The binder covered a mostly helical surface of BlaI, the beta-lactamase repressor from Clostridium, running from a patch near the N terminus across the C-terminal helices. It approached this surface with two helices of its own. The structures and binding effects described here, however believable, were all computed and never measured.

Target sequence: MEKEYSISESEWEVMKVLWKNPNRTMSFIVEQLEGRGWSYSTIKTLVKRLTDKEFVVADKSQGKNFLYKCAVKEQECKINETKNFLAKVFDNSLSMFVSTLVKESNLSKKEKEELMNIINKMEEDD

Starting binder: SRRRRRLRRIFYKLAKVMVEQGAETYFGDGLDDEELEAEIEFLAEVIADVFTDFAEEVLDRLQ

Predicted complex (target, then binder):
């Protein structure tokens, strides 16, 4: 079952191109992703999905070719994806997230201490 | 910075464990092993970046 508002790894790669290079043509996007081994039609499909989801905007006012840019900022996308994961997997519980990590991770004693200091400071601020 | 790099490493280790444990719930069962591994690593990096940014903001405010 696919997630309606999620951005996949492949879609994210398209977004990264456009965050660094806004207002670019499809051919530019394809050129930038040449190393991924994706076909032209695959990249067109990814761009169309992102445009349909309103993460990308297509602008044809500048000529015959569409120019594409991201409609959302990279940091906002990262925050939203993190929130979606926490909501779906941990029921929006930061303490469940932290408790699970302490129990299940192979962190060193030093790393655990550093993490707990950071988390305690975060809880104090909010 | 050295502080950011260390924090990022810690948060990535944590995020990867959590995403691996929640992968079936979050991604479902429609991905092959290679796709799933790519999605896990990608999401772990995203989560690590978010927590690292937040942690640095908190630490900077604690002059």
């Amino acid at each position: 079952m696919e997630k309606e508002y999620s951005i996949s790894e492949s879609e994210w790669e398209v977004m990264k191109v456009l965050w660094k290079n806004p207002n670019r043509t499809m051919s530019f996007i394809v050129e930038q992703l040449e190393g991924r081994g994706w076909s032209y039609s695959t990249i067109k499909t990814l761009v169309k999905r992102l445009t349909d989801k309103e993460f990308v905007v297509a602008d044809k006012s500048q000529g015959k070719n569409f120019l594409y840019k991201c409609a959302v900022k990279e940091q906002e996308c990262k925050i939203n994806e993190t929130k979606n994961f926490l909501a779906k997997v941990f029921d929006n519980s930061l303490s469940m997230f932290v408790s699970t990590l302490v129990k299940e991770s192979n962190l060193s004693k030093k790393e655990k201490e550093e993490l707990m200091n950071i988390i305690n400071k975060m809880e104090e601020d909010d | 910075s050295r502080r950011r790099r260390r924090l990022r490493r810690i948060f990535y280790k944590l995020a990867k464990v959590m995403v691996e444990q929640g992968a079936e719930t979050y991604f479902g069962d429609g991905l092959d092993d290679e796709e799933l591994e790519a999605e896990i690593e990608f999401l772990a990096e995203v989560i690590a970046d978010v927590f690292t940014d937040f942690a640095e903001e908190v630490l900077d405010r604690l002059q």

The first mutant carried three swaps in the binder's second helix: F to M at position 42, F to E at position 54 and V to I at position 58. F42 had rested against the target's E9 and W12, F54 against M122, and V58 against K121 and M122. Predicted affinity increased greatly, and this became the working design. M42 and E54 kept their predecessors' partners, I58 only grazed the target's I118, and the binder's A38 now reached E9. Flexible methionine may have settled beside W12 more easily than a rigid ring, but the contacts did not explain so large a gain or single out one swap.

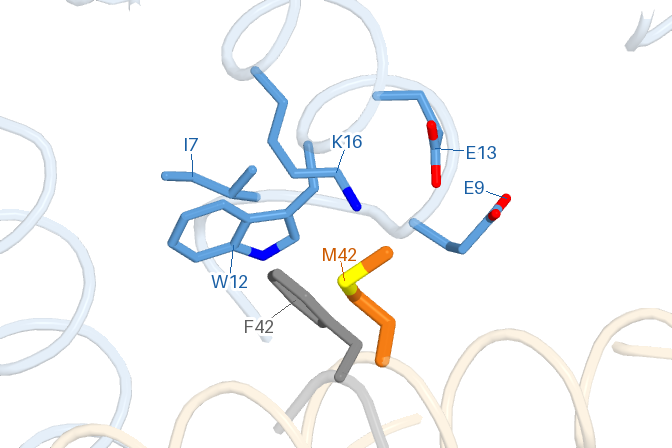
F to M at position 42 beside the target's E9, W12 and K16, with the old side chain gray, the new one orange and target residues blue. These views use one predicted model apiece and draw its polar contacts as dashes; some don't hold up in repeat predictions, and the text doesn't count them.

In the first helix came I to L at position 10 and V to A at position 17. I10 had just brushed the target's L107, and V17 had no consistent partner. The mutant was expected to be a stronger binder, and both swaps were kept. L10 lay against the target's E111 and L115, A17 lightly met T100 and E104, and the binder's K13 gained a hydrogen bond to the backbone of target N106. Leucine's shape and alanine's small size may together have let this helix sit closer.

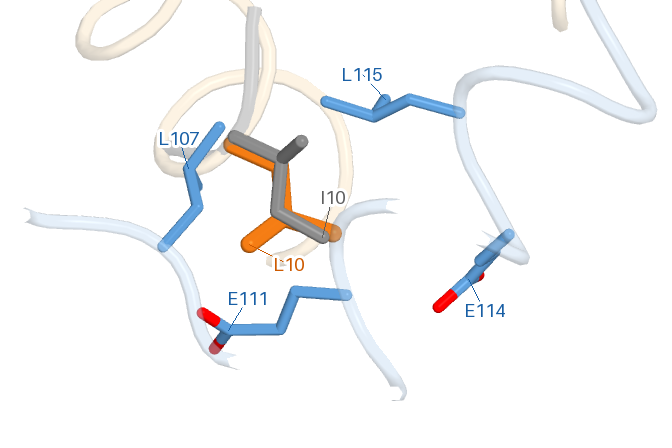
I to L at position 10 near the target's L107, E111 and L115, with the old binder laid onto the new pose.

The next mutant combined A to N at position 17, lightly touching the target's T100 and E104, with L to I at position 43, which leaned on F85. The predicted effect was strongly negative. N17 contacted T100, but I43 only skimmed E81 and F85, and the binder's K13 lost its hold on N106 and L107. A branch next to the backbone may have kept isoleucine from reaching F85 properly, while asparagine may have nudged the first helix outward.

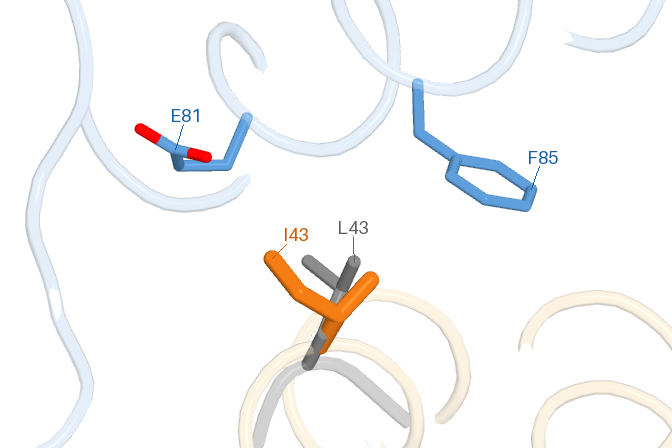
L to I at position 43, with the target's E81 and F85.

Three aromatics went in together: L to Y at position 14, M to Y at position 42 and D to F at position 49. L14 had nestled among the target's F97, L101 and L115, M42 had met E9 and W12, and D49 had formed a salt bridge with K78. The combination was predicted to be severely damaging. No reliable complex emerged to inspect, though crowding at position 14 and removal of the charge facing K78 were both plausible causes.

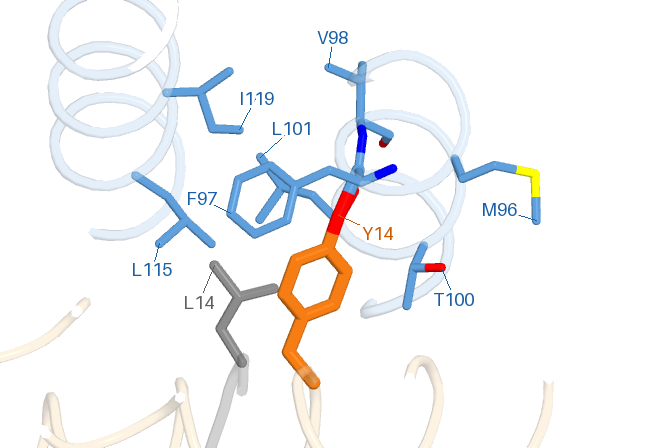
L to Y at position 14, among the target's F97, T100, L101 and L115.

L to F at position 14 was then paired with F to L at position 51, where the ring had touched the target's L86 and F97. This mutant was inferior by the score. F14 kept leucine's contacts with F97 and L101 but missed L115, and L51 left its former partners for M122. Both sites remained hydrophobic, which suggested that side-chain shape mattered here as well.

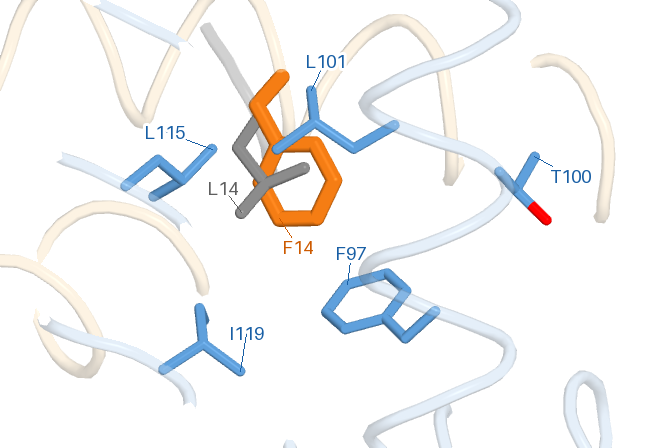
L to F at position 14, near the target's F97, L101 and L115.

Another mutant joined T to V at position 25, beside the target's V89, with M to F at position 42, beside E9 and W12. Predicted affinity decreased. Both new residues kept the same partners, although the binder's A38 lost touch with E9. The result fitted a preference for methionine at 42, but losing the threonine hydroxyl could also have been responsible.

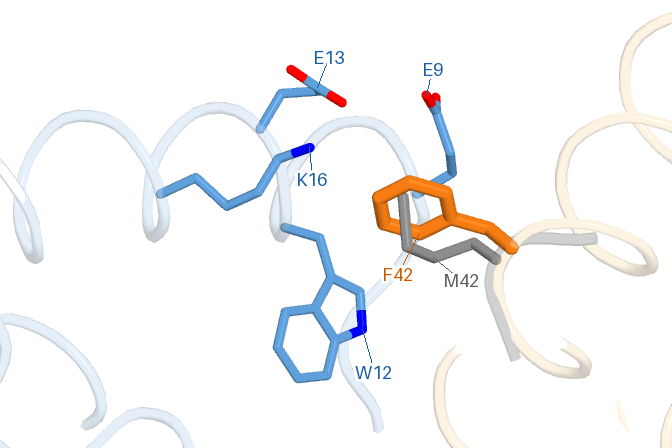
M to F at position 42, with the target's E9, W12, E13 and K16.

F to L at position 51 was tried again, now with A to V at position 55. F51 had sat against the target's L86 and F97, while A55 had glancing contact with I118 and M122. A much weaker binder was expected. L51 scarcely reached F97, V55 scarcely reached I118, and in the other helix the binder's R6 lost its salt bridge to E114 while L10 lost E111 and L115. Shrinking one side chain and enlarging its neighbour may have disturbed how the two helices sat together.

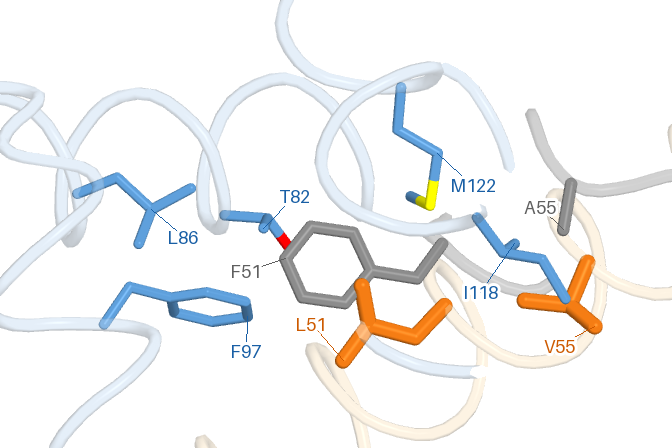
F to L at position 51 and A to V at position 55, near the target's L86, F97, I118 and M122.

Next were F to W at position 11, E to V at position 39 and I to Y at position 47. F11 had contacted the target's L115, and I47 its T82 and F85; E39 had lain along S8 and E9, hydrogen-bonding to the E9 backbone. The predicted effect was negative and large. The binder could not be placed with any certainty. The bigger rings may have overfilled their sites, and valine had no side-chain group to make that hydrogen bond.

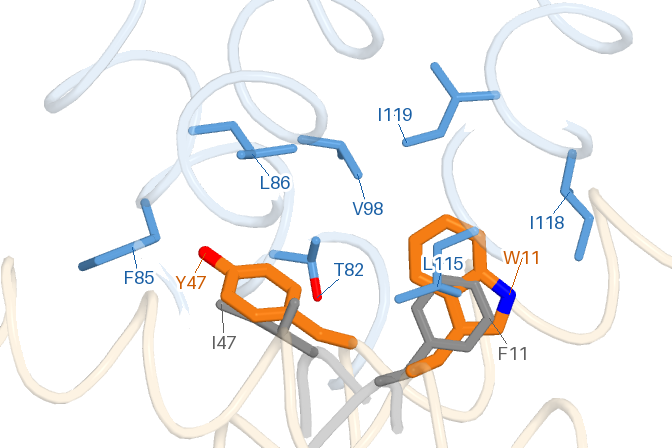
F to W at position 11 and I to Y at position 47, with the target's T82, F85, L86 and L115.

The following swaps were A to L at position 17, D to N at position 49 and E to A at position 54. A17 had been close to the target's T100 and E104, D49 paired with K78, and E54 at the edge of M122. Together they were predicted to be damaging. A54 did contact M122, but neutral N49 gave up the salt bridge and L17 only brushed S105. The binder's K13 also lost its bond to N106, as it had with N17, hinting that larger residues at 17 pushed the helix away.

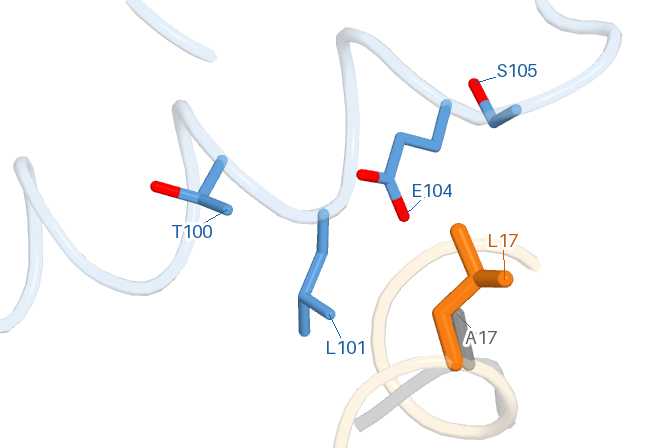
A to L at position 17, near the target's T100, L101, E104 and S105.

Two conservative swaps followed, E to Q at position 39 and L to I at position 62. The old residues had touched the target's S8 and E9, and its K121, respectively. This mutant was expected to be a weaker binder. Q39 preserved the backbone hydrogen bond, whereas I62 loosened from K121 and the binder's K13 lost its bond to N106. Charge may have mattered at 39, since an acid suits the exposed backbone NH groups near the start of a helix, where E9 sat.

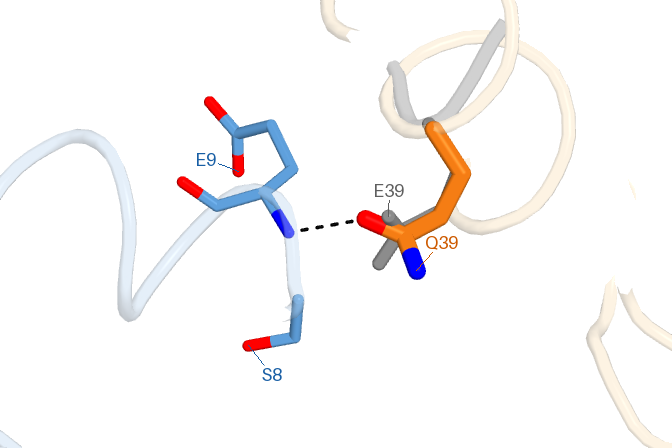
E to Q at position 39, beside the target's S8 and E9.

Y to V at position 26 came with I to H at position 47. Y26 had hydrogen-bonded to the target's E81 and spread across F85, K88 and V89, while I47 had covered T82 and F85. Predicted affinity decreased sharply. V26 retained only F85, although H47 kept its partners and added E81 and a hydrogen bond to T82. That bond probably could not repay the loss of tyrosine's ring and hydroxyl, and burying a polar histidine may have carried its own cost.

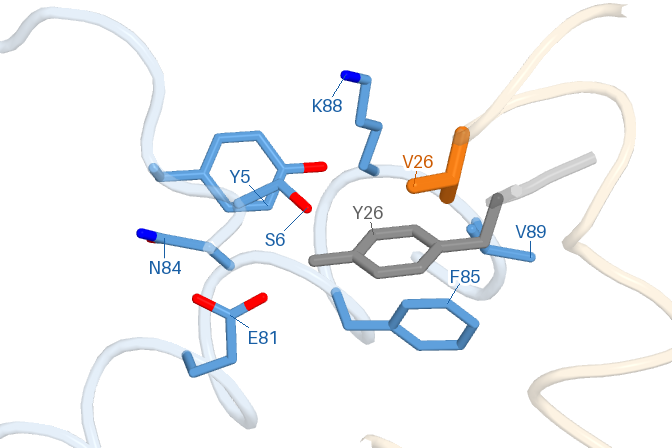
Y to V at position 26, with the target's E81, F85, K88 and V89.

Then came T to K at position 25, next to the target's V89, and E to D at position 39, which was bonded to the E9 backbone. The pair was predicted to be advantageous, and the mutant became the working design. K25 kept V89 and added a hydrogen bond to the backbone of target K88, D39 held the E9 bond with a shorter side chain, and the binder's Y26 reached S6. Lysine's length and aspartate's lower flexibility could each have helped.

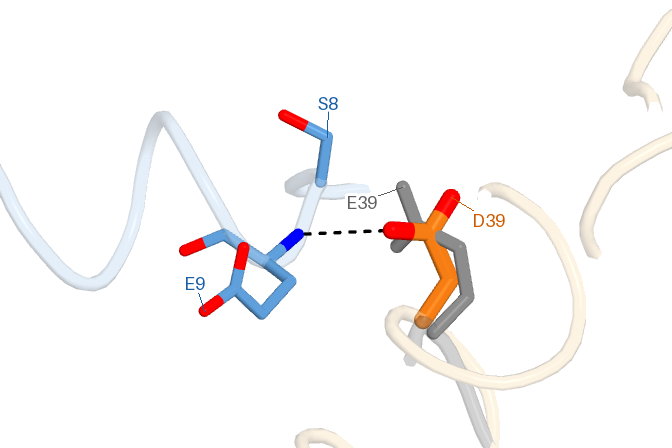
E to D at position 39, beside the target's S8 and E9.

The next mutant had F to D at position 11, D to E at position 39 and M to E at position 42. F11 had rested on the target's L115, D39 by S8 and E9, and M42 on E9 and W12. It was far inferior by the score. D11 hardly met L115, while E39 kept the backbone bond. E42 formed a salt bridge with the target's K16 but also sat close to its acidic E9 and E13. Repulsion there, and a charge facing the oily L115, probably outweighed the new bridge.

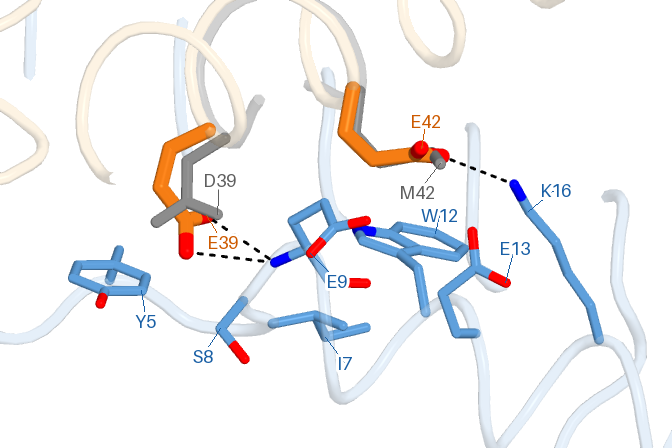
M to E at position 42 and D to E at position 39, near the target's S8, E9, W12, E13 and K16.

D to N at position 39 was combined with V to L at position 50. D39 had bonded to the target's E9 backbone, and V50 had fitted among K78, I79 and T82. The mutant was expected to be a far weaker binder. Neither new residue kept a lasting contact, and the binder's K25 lost its bond to K88. Leucine may have been too long for the valine's site, and an amide may again have been a poorer anchor than an acid.

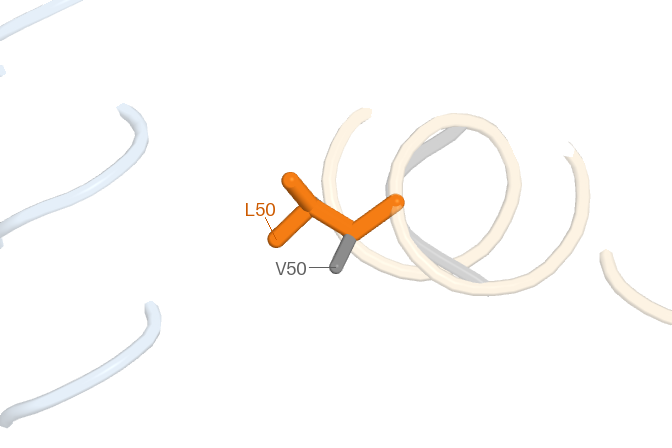
V to L at position 50, with the old binder laid onto the new pose and no target residue near enough to draw.

Charges were introduced by L to R at position 43, against the target's F85, and A to D at position 55, just touching I118 and M122. The predicted effect was heavily negative. R43 hydrogen-bonded to S6 and the I7 backbone and formed a salt bridge with E81, but it left F85, D55 found no partner, and the whole binder shifted. The new polar bonds apparently did not compensate for placing charges at two hydrophobic sites.

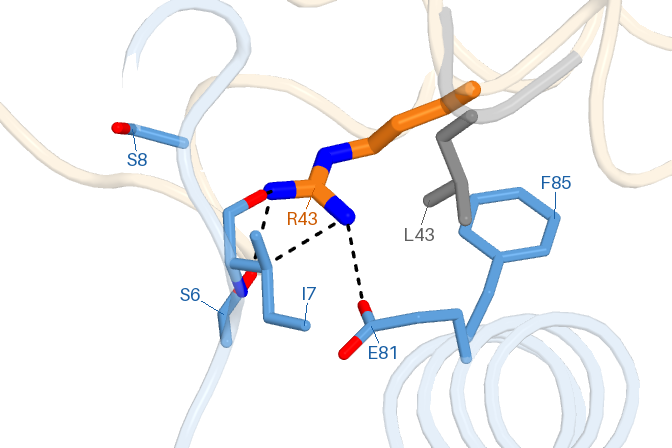
L to R at position 43, with the target's S6, I7, E81 and F85.

A further mutant carried K to P at position 25, F to Y at position 51 and I to F at position 58. K25 had engaged the target's K88 and V89, F51 its F97, and I58 its K121 and M122. These swaps were predicted to be highly damaging, and no trustworthy arrangement of the complex was found. Proline could have distorted the first helix, tyrosine could have buried an unpaired hydroxyl, and phenylalanine could have crowded its neighbours.

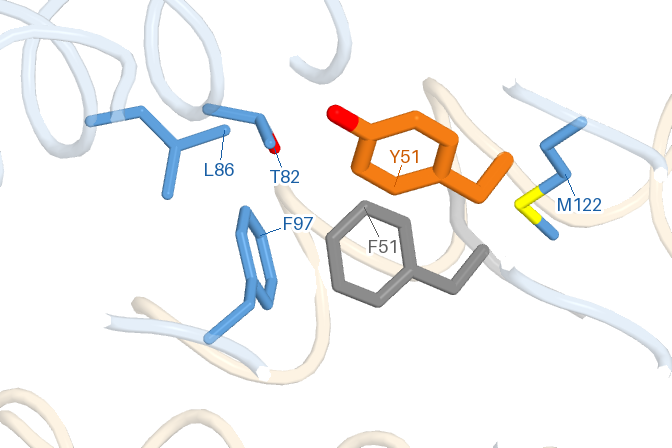
F to Y at position 51 near the target's L86, F97 and M122, with the mutant laid onto the earlier design's pose.

L to W at position 7, L to N at position 10 and A to R at position 38 were made together. L7 had grazed the target's E114 and I118, L10 had contacted L107, E111 and L115, and A38 had touched E9. Predicted affinity decreased. W7 reached L107 and E111, but N10 made only faint contacts, and the binder's R6 lost its salt bridge to E114. R38 stayed on E9 while approaching the target's R36, a like charge. The loss of leucine's hydrophobic contacts and this repulsion were both likely contributors.

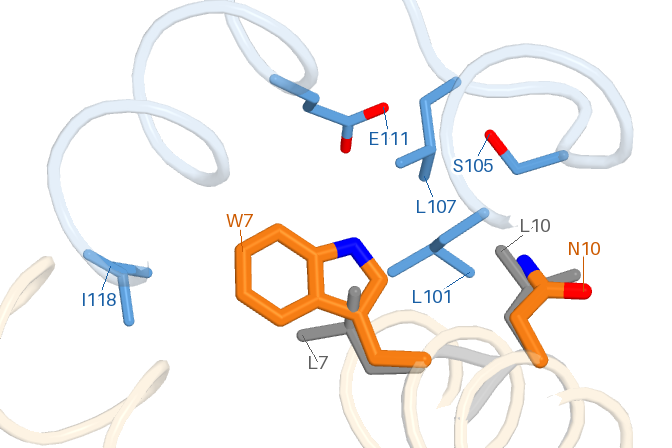
L to N at position 10 and L to W at position 7 near the target's L101, L107 and E111, with the old binder laid onto the new pose.

The best design overall was the working design that carried L10, A17, K25, D39, M42, E54 and I58. It was expected to be a much stronger binder than the start, and its interface was modelled with confidence.

Final binder: SRRRRRLRRLFYKLAKAMVEQGAEKYFGDGLDDEELEADIEMLAEVIADVFTDEAEEILDRLQ

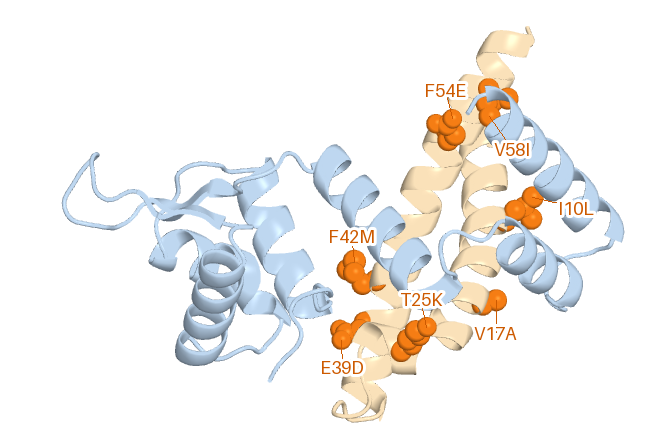
The final complex, with the target pale blue, the binder pale orange and side chains that differ from the start as orange spheres.

Because the swaps always came in groups, preferences at single positions remained inferences. The predictions favored a closely fitted hydrophobic center: binder L10, F11 and L14 toward the target's L101, L107 and L115; M18, L43 and I47 around F85; V50 by I79 and T82; F51 against F97; and M42 beside W12. Alanine was favored at binder positions 17 and 55.

Around that center, they favored tyrosine at 26 for the target's E81 and F85, lysine at 25 for the K88 backbone, and acids at 39 and 49 for the E9 backbone and K78. The binder's K13 bond to the N106 backbone was often missing from poorer mutants. The predictions argued against larger rings or charges in the hydrophobic center, an acid at 42 near the target's E9 and E13, and trading a well-fitted hydrophobic contact for extra polar bonds.